Side-chain swaps in a minibinder against a Flammeovirga hydrolase

The target is a hydrolase from an unclassified Flammeovirga, possibly a single domain of it: MLNVEYTGLILVDVQGNLARKVHESEATIKNIKNLLKGCQILDIPVVWLEQNPDGLGSTIEEIAEHIIDNAPIGKFCFNAMAEKEVENKIKELNKQNWIICGIEAHICVYQTVMGLIGKNYTVEVVADAISSRKKENIDVALRKFERAGVGITNVEMCLYELMRTSQREEFKEILSLIK

The starting minibinder has 94 residues: GLDKAEAKRLDRDQRHLGKVQALYAQAAVQLKETIAEKKRVEASGKGRGTKPYKARLKRLESHISRYRAALKHYARVAKEFKEDIAALKVKRAQ

Predicted starting complex, target first:
């Protein structure tokens, strides 16, 4: 089970016009926002990624305003673990467990998950906080994750798992995010 | 007064504000240094018009843009924490 002490969140490339064009973009963005807020409440660090931000634009404002740990790390590799600055940040944070959200499920999310697995990290993909322009590509990515032994979770599942009990002081605050 | 959950939130907010303020200060230093470096490159004129010169200026301009975005972001986050902290402190005093 996920543990607050050993867990980090990776936010993948929620940028520009693409963030508005992915399948169920409004719901996906809301879920990512709630995940970020929950992680802030639980003191879970966030690794904030942007693919070629000079060309693809910045992380959308309603997501960016909830990230408190660092400035975004720009990358050109689809697999974020292939970027030295990203790998160094992951090592520095020293978390064994990584929950992943962002876009696109079948490109940067997929390759980054496989990169993390290849480095012996434990990975869970937050299924309602990832998306792609085509639903079919989300489904293909999820099947590949499942067969690779990657955990599949959602925002409510992972936040409840991290809390462990309704007796945490943070419980009501997190519950108000997810209802 | 504050209940236990509110007291924990106040402590968390204060820690995060300190972290964000440190990140803001770092980004402000980096922005100032990068602007100064761009000015030195432009004043020097060495290699003006060449591909290496143009690439260097483009990288500096990109860094400046990113540091400005970071400063805007950290300022917004800090403001939100300050507001929440202020509200919790008012409630604590009651």
């Amino acid at each position: 089970m996920l543990n607050v002490e050993y867990t980090g969140l990776i936010l993948v490339d929620v940028q520009g016009n693409l963030a508005r064009k992915v399948h169920e973009s409004e719901a996906t963005i809301k879920n990512i926002k709630n995940l970020l807020k929950g992680c802030q409440i639980l003191d879970i660090p966030v690794v904030w990624l942007e693919q070629n931000p000079d060309g693809l634009g910045s992380t959308i404002e309603e997501i960016a305003e909830h990230i408190i740990d660092n400035a975004p790390i720009g990358k050109f590799c689809f697999n974020a673990m292939a970027e030295k600055e990203v790998e160094n940040k992951i090592k520095e944070l020293n978390k064994q467990n990584w929950i992943i959200c962002g876009i696109e499920a079948h490109i940067c999310v997929y390759q980054t998950v496989m990169g993390l697995i290849g480095k012996n990290y434990t990975v869970e993909v937050v299924a309602d906080a990832i998306s792609s322009r085509k639903k079919e590509n989300i489904d293909v990515a999820l099947r590949k994750f499942e067969r690779a032994g990657v955990g599949i979770t959602n925002v409510e599942m992972c936040l409840y798992e991290l809390m462990r009990t309704s007796q945490r002081e943070e419980f009501k605050e997190i519950l108000s995010l997810i209802k | 007064g504050l209940d236990k959950a509110e007291a924990k939130r106040l402590d968390r907010d204060q820690r995060h504000l300190g972290k964000v303020q440190a990140l803001y200060a770092q980004a402000a230093v980096q922005l100032k240094e990068t602007i100064a470096e761009k000015k030195r490159v432009e004043a020097s004129g060495k290699g003006r018009g060449t591909k290496p010169y143009k690439a260097r200026l483009k990288r500096l301009e990109s860094h400046i843009s990113r540091y400005r975005a970071a400063l805007k972001h950290y300022a917004r986050v800090a403001k939100e924490f300050k507001e929440d902290i202020a509200a919790l402190k008012v409630k604590r005093a009651q």

All structures and binding effects described here are computed, and none has been measured.

Problem: Suppose the binder carried K8M and K19Y in helix 1 and F81N in helix 2. Would it be predicted to bind the target more poorly?

Solution: Yes, more poorly. The swaps remove positive charge and an aromatic ring, but neither design has a reliable modelled position on the target, so contacts cannot explain the loss. The starting design remains the parent sequence, the best so far and the basis for the next variant.

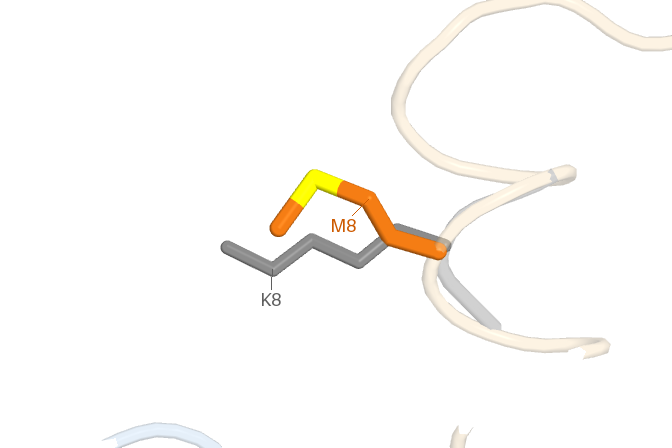
Binder swap K8M, with the old binder overlaid on the new pose, the old side chain gray and the new one orange; target residues, otherwise blue, are too distant to appear. Throughout, dashed lines are the polar contacts of just the one model drawn; the text goes by what most predictions agree on, which may be fewer bonds.

Problem: Which better describes the variant with K4H and R15K in helix 1 and V77I in helix 2: a stronger predicted binder than the parent sequence, or a weaker one?

Solution: A weaker one. R15K and V77I are conservative, while K4H gives up most of a positive charge. The binder's placement is still uncertain, and so is the cause.

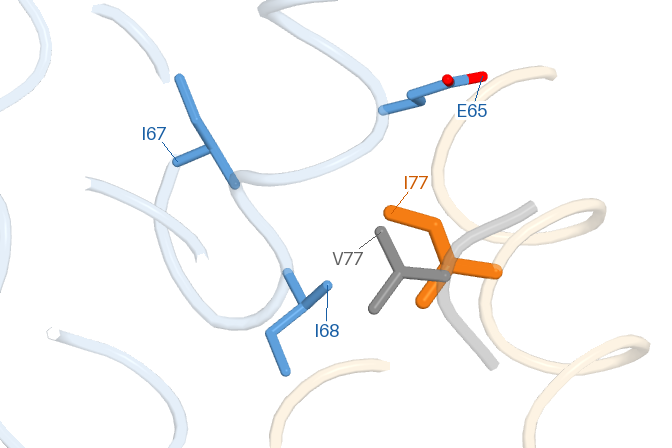
Binder swap V77I beside target E65, I67 and I68.

Problem: Does Y53R, in helix 2, impair predicted binding?

Solution: No, predicted binding stays about the same. Trading an aromatic ring for a positive charge here leaves the binder without a well-defined docking position, and the swap is not kept.

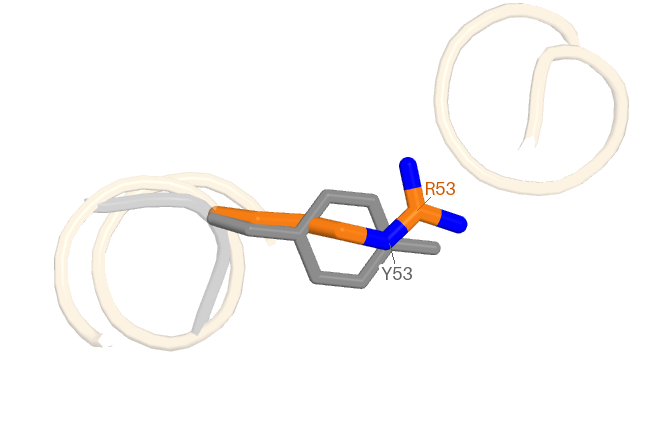
Binder swap Y53R, with the old binder overlaid on the new pose and no target residue in range.

Problem: Quick sanity check on R12W in helix 1: predicted gain, loss, or wash?

Solution: Loss. A flexible, charged side chain becomes a bulky aromatic one. Neither design docks convincingly, so no particular contact can be blamed, and the binder keeps R12.

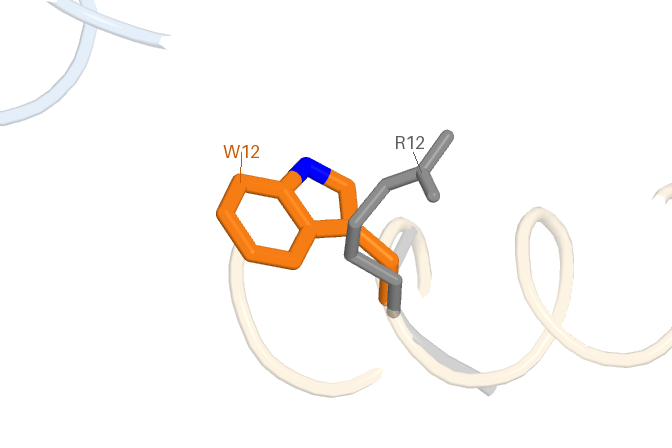
Binder swap R12W, with the old binder overlaid on the new pose and no target residue nearby.

Problem: Suppose D13Y in helix 1 were present along with A75G and F81Y in helix 2. Would the modelled binder become a poorer one?

Solution: No, a better one, and it now has a defined position on the target. Binder Y13 grazes target E173, binder Y81 brushes target Q40 and I68, and binder G75 makes no lasting contact. Losing the aspartate may ease repulsion from an acidic surface, but such light contacts explain little, and no swap can be credited alone. This variant becomes the parent sequence.

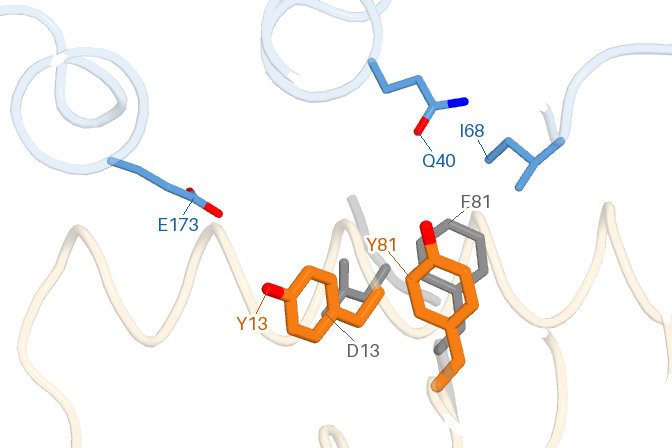
Binder swaps F81Y and D13Y with target Q40, I68 and E173.

Problem: Is the variant with R15N, K19E and R76L expected to be a stronger binder than the parent sequence, or a weaker one?

Solution: A much weaker one. In the parent sequence, binder R15, K19 and R76 form salt bridges with target D43, D69 and E61, respectively. The swaps remove those positive charges and put a negative one where it would face target D69, which plausibly explains why the variant no longer docks reliably.

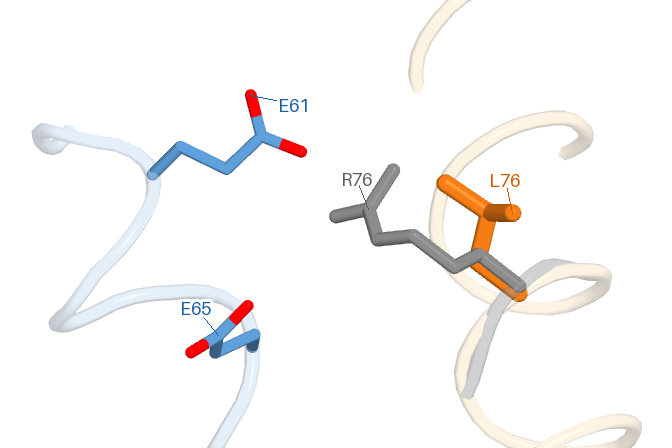
Binder swap R76L near target E61 and E65, with the variant overlaid on the earlier pose.

Problem: Does R66S, in helix 2, impair computed binding?

Solution: Yes, severely. Binder R66 forms a salt bridge with D54 in a target loop. Serine is short and uncharged, and with it the binder has no settled placement. Because this swap comes alone, it is good evidence that the arginine's reach and charge help anchor the modelled complex.

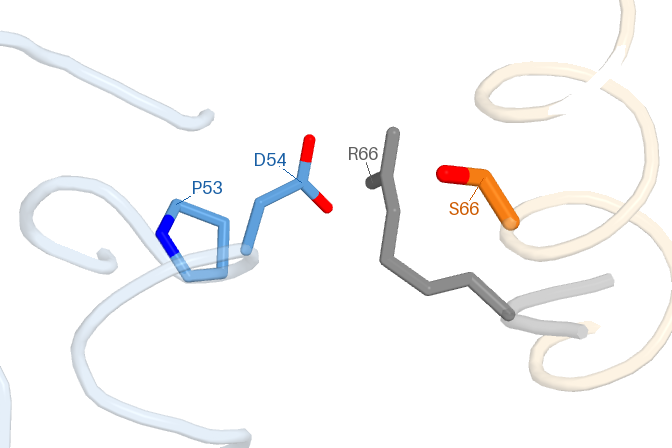
Binder swap R66S beside target P53 and D54.

Problem: Quick check on K4E: gain, loss, or wash in predicted binding?

Solution: Loss. Binder K4 only skims target E169, yet reversing its charge leaves the docking uncertain. Repulsion between the glutamates is a likely reason, since charges interact even without close packing.

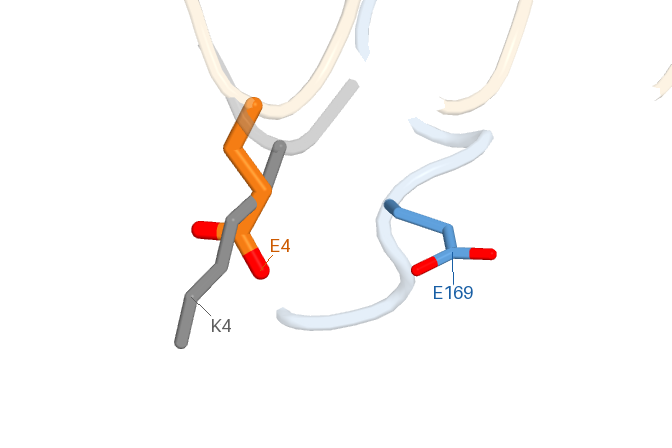
Binder swap K4E beside target E169.

Problem: Suppose K4E came with R15H and V77F. Would predicted binding be poorer than for the parent sequence?

Solution: Yes, far poorer, with no dependable bound arrangement. Beyond the charge reversal near target E169, a mostly neutral histidine replaces the arginine that pairs with target D43. Phenylalanine also adds bulk where binder V77 lightly meets target E65 and I68. The drop exceeds that of K4E alone, suggesting that one or both added swaps do harm.

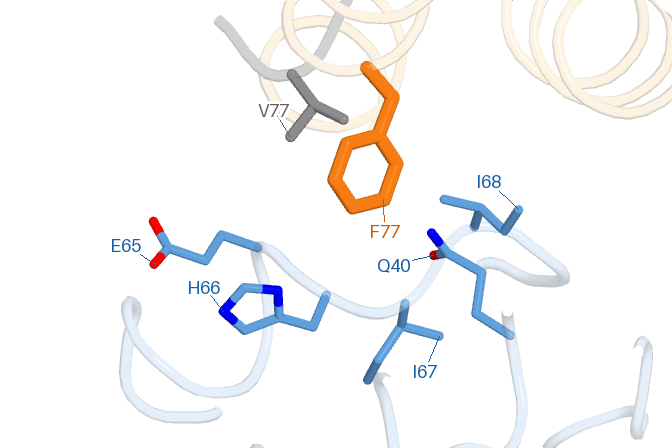
Binder swap V77F among target Q40, E65, H66, I67 and I68.

Problem: Which better describes the K19T, R66T and Y74F variant in the predictions: stronger than the parent sequence, or weaker?

Solution: Much weaker, and its placement is unresolved. Threonines cannot reproduce the salt bridges from binder K19 to target D69 and from binder R66 to target D54. Binder Y74, which loses its hydroxyl, has only glancing contact with target W48, I67, N70 and A71. Given the R66S result, losing that arginine may be enough to explain the drop.

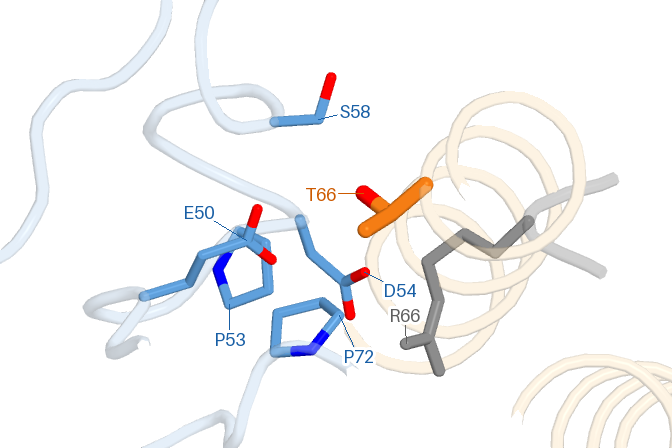
Binder swap R66T with target E50, P53, D54, S58 and P72.

Problem: Do R12H, R15I and H16N, all in helix 1, impair predicted binding?

Solution: Yes, greatly. In the parent sequence, binder R12 lies against target I41 and pairs with E173, binder R15 pairs with target D43, and binder H16 rests on target Q40 and I68. The variant finds no convincing position. The lost arginines are the likeliest cause, although the swaps are not tested separately here.

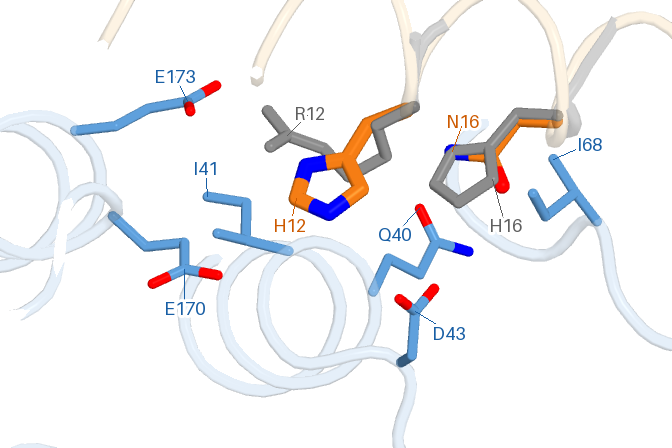
Binder swaps R12H and H16N near target Q40, I41, D43, I68, E170 and E173, with the variant overlaid on the earlier pose.

Problem: Quick sanity check on H73L in helix 2: computed gain, loss, or wash?

Solution: A large gain. Binder H73 hydrogen-bonds to the backbone of target A64 and leans on E65. Leucine gives up that bond and nestles against both of these helical residues, while binder H63 gains a hydrogen bond to target D54. An aliphatic side chain may suit the alanine methyl and the glutamate's carbon stem better than a polar ring does. H73L joins the parent sequence.

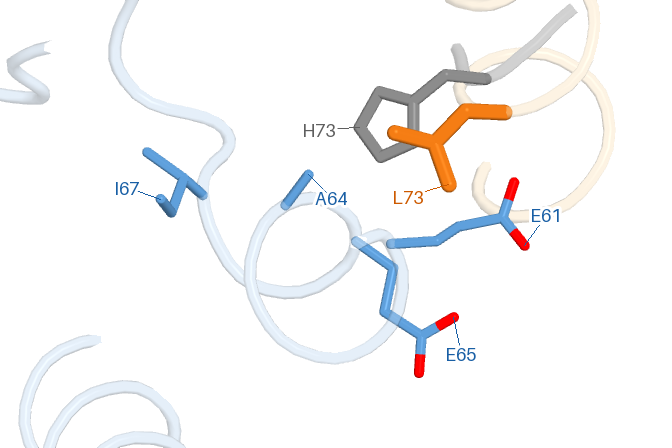
Binder swap H73L with target E61, A64, E65 and I67.

Problem: Suppose H16V, R66M and L73I were present. Would the binder be expected to bind more poorly?

Solution: Yes, far more poorly, although it still docks. Binder V16 keeps the histidine's contacts with target Q40 and I68, and binder I73 sits against target E61 and E65 instead of A64 and E65. Where binder R66 packs against target P53 and pairs with D54, methionine merely brushes these residues and target S58. The lost salt bridge probably matters most, suggesting that length without charge is insufficient.

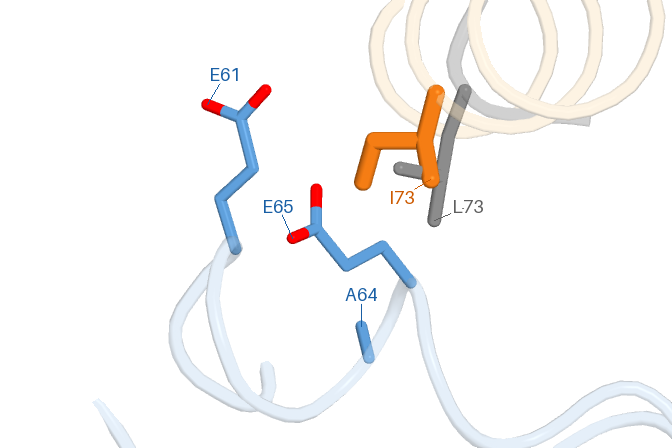
Binder swap L73I with target E61, A64 and E65.

Problem: Do K19E, R66Q and L73E make a stronger predicted binder than the parent sequence, or a weaker one?

Solution: A far weaker one, with no trustworthy docking. The swaps remove the salt-bridge partners of target D69 and D54. They also put glutamates where they would face target D69 and E65, so repulsion probably compounds the lost attraction.

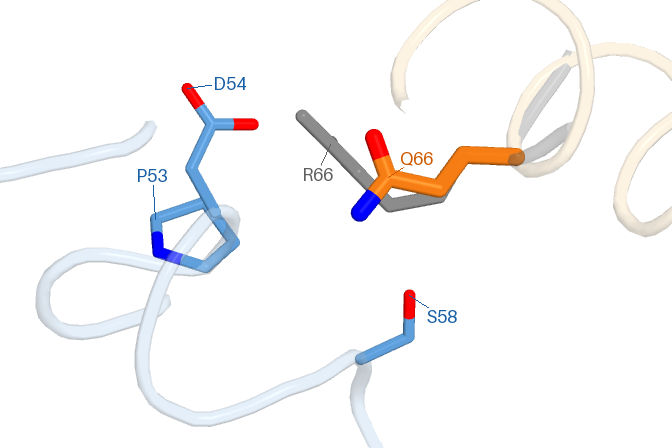
Binder swap R66Q near target P53, D54 and S58, with the variant overlaid on the earlier pose.

Problem: Do A5N, R12M and Q26W, along helix 1, impair modelled binding?

Solution: Yes, heavily. Binder M12 still lies against target I41 but loses the salt bridge to E173. Binder N5 meets target E169 more loosely than alanine does, and binder S62 loses its hydrogen bond to target D54. Binder W26 sits closer on target A71 than glutamine does, and binder K19 gains contact with target I68, but the added packing apparently cannot offset the losses.

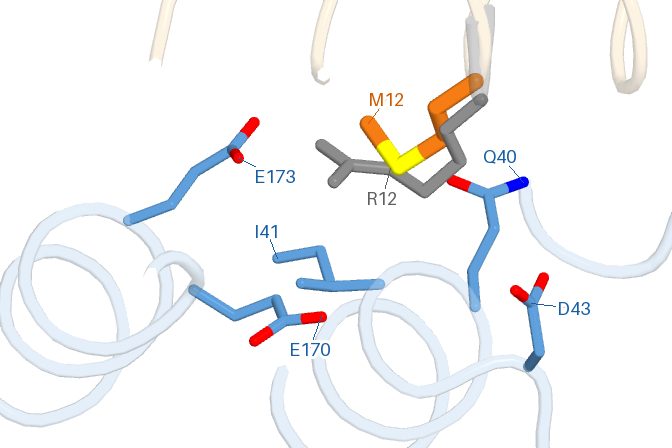
Binder swap R12M with target Q40, I41, D43, E170 and E173.

Problem: Quick check on V20S, L23F and L73Q: predicted gain, loss, or wash?

Solution: A large loss, and the binder's position becomes unclear. Binder V20 and L23 cover target I68, with the leucine also reaching target N70, while binder L73 rests on target A64 and E65. Serine and glutamine make nonpolar contact points polar, and phenylalanine may fit poorly. Any of these could contribute.

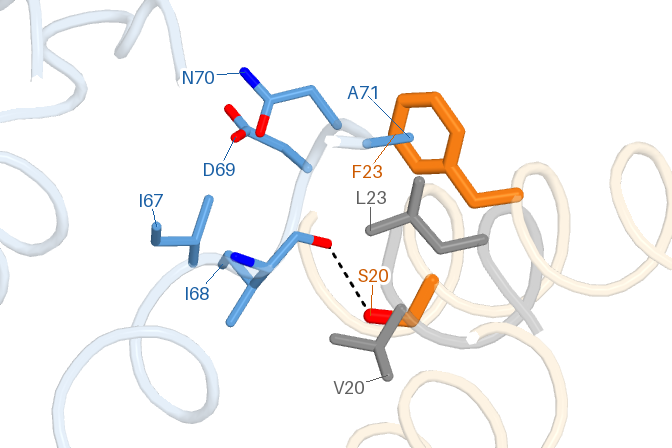
Binder swaps L23F and V20S along target I67, I68, D69, N70 and A71.

Problem: Suppose the binder carried H16N in helix 1 with H63R and L73R in helix 2. Would its predicted binding be poorer?

Solution: No, better. Binder R73 keeps leucine's packing against target A64 and E65 and adds a salt bridge to E61, so arginine seems to supply both an aliphatic stem and a useful charge. Binder R63 replaces a hydrogen bond to target D54 with packing and a salt bridge. Binder N16 retains contact with target I68 but not Q40.

Elsewhere, binder R59, R66 and Y81 settle against target D54, S58 and I68, respectively, while binder S62 loses its hydrogen bond to target D54. The new salt bridges plausibly drive the gain, though no swap is isolated. All three enter the parent sequence.

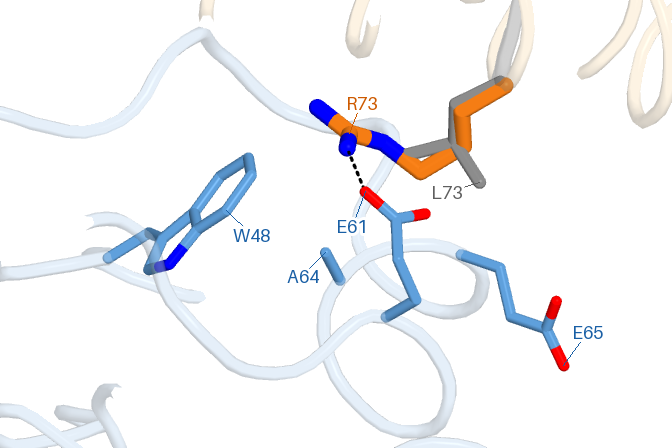
Binder swap L73R with target W48, E61, A64 and E65.

Problem: Which better describes the K4H, R76K and V77A variant: a stronger predicted binder than the parent sequence, or a weaker one?

Solution: A weaker one. Binder R76 forms salt bridges with target E61 and E65, whereas lysine holds no stable contact despite its matching charge, perhaps because it lacks arginine's reach and broad tip. Binder H4 meets target E169 more loosely than lysine does, and V77A shifts packing from target E65 to I68. The blame may be shared, and the swaps are not kept.

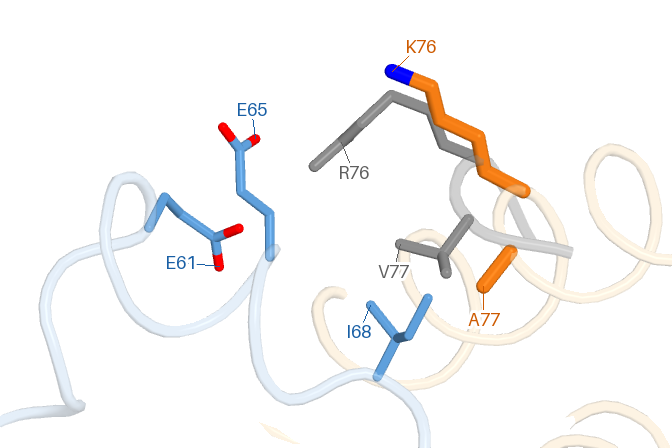
Binder swaps V77A and R76K with target E61, E65 and I68.

The best design overall carries D13Y, H16N, H63R, H73R, A75G and F81Y. It has a confidently modelled interface and is predicted to bind far better than the start: GLDKAEAKRLDRYQRNLGKVQALYAQAAVQLKETIAEKKRVEASGKGRGTKPYKARLKRLESRISRYRAALKRYGRVAKEYKEDIAALKVKRAQ

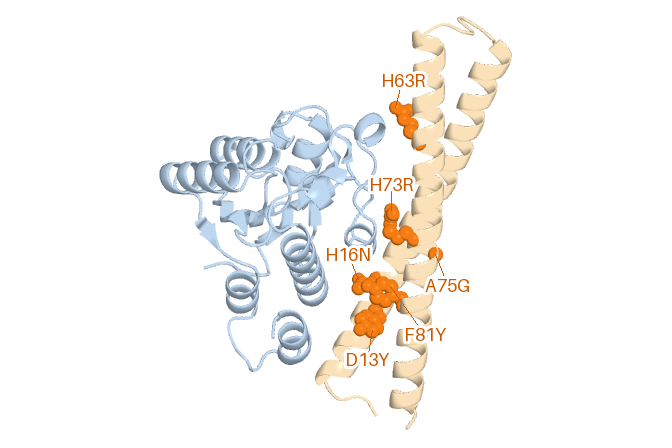
The final complex, with the target pale blue, the binder pale orange and side chains that differ from the start as orange spheres.

Against this acidic site, the predictions favor long, positively charged side chains. On helix 2, they favor binder R63 and R66 at target D54, with binder R59 packed alongside, and binder R73 and R76 at the target's E61 and E65 patch. On helix 1, they favor binder K4 and K8 near target E169 and E170, and binder R12, R15 and K19 opposite target E173, D43 and D69. Single swaps support binder K4, R12 and R66 most directly; the rest depends on combined swaps or modelled contacts.

The predictions also favor packing between the charges: binder N16, V20, L23 and Y81 around target I68, binder V77 on target E65, and a leucine or arginine at binder position 73 lying over target A64 and E65. They argue against adding glutamates opposite the target's acidic residues, making the nonpolar contacts small or polar, and replacing salt-bridging arginines with neutral side chains. Even lysine may not stand in for arginine at binder position 76.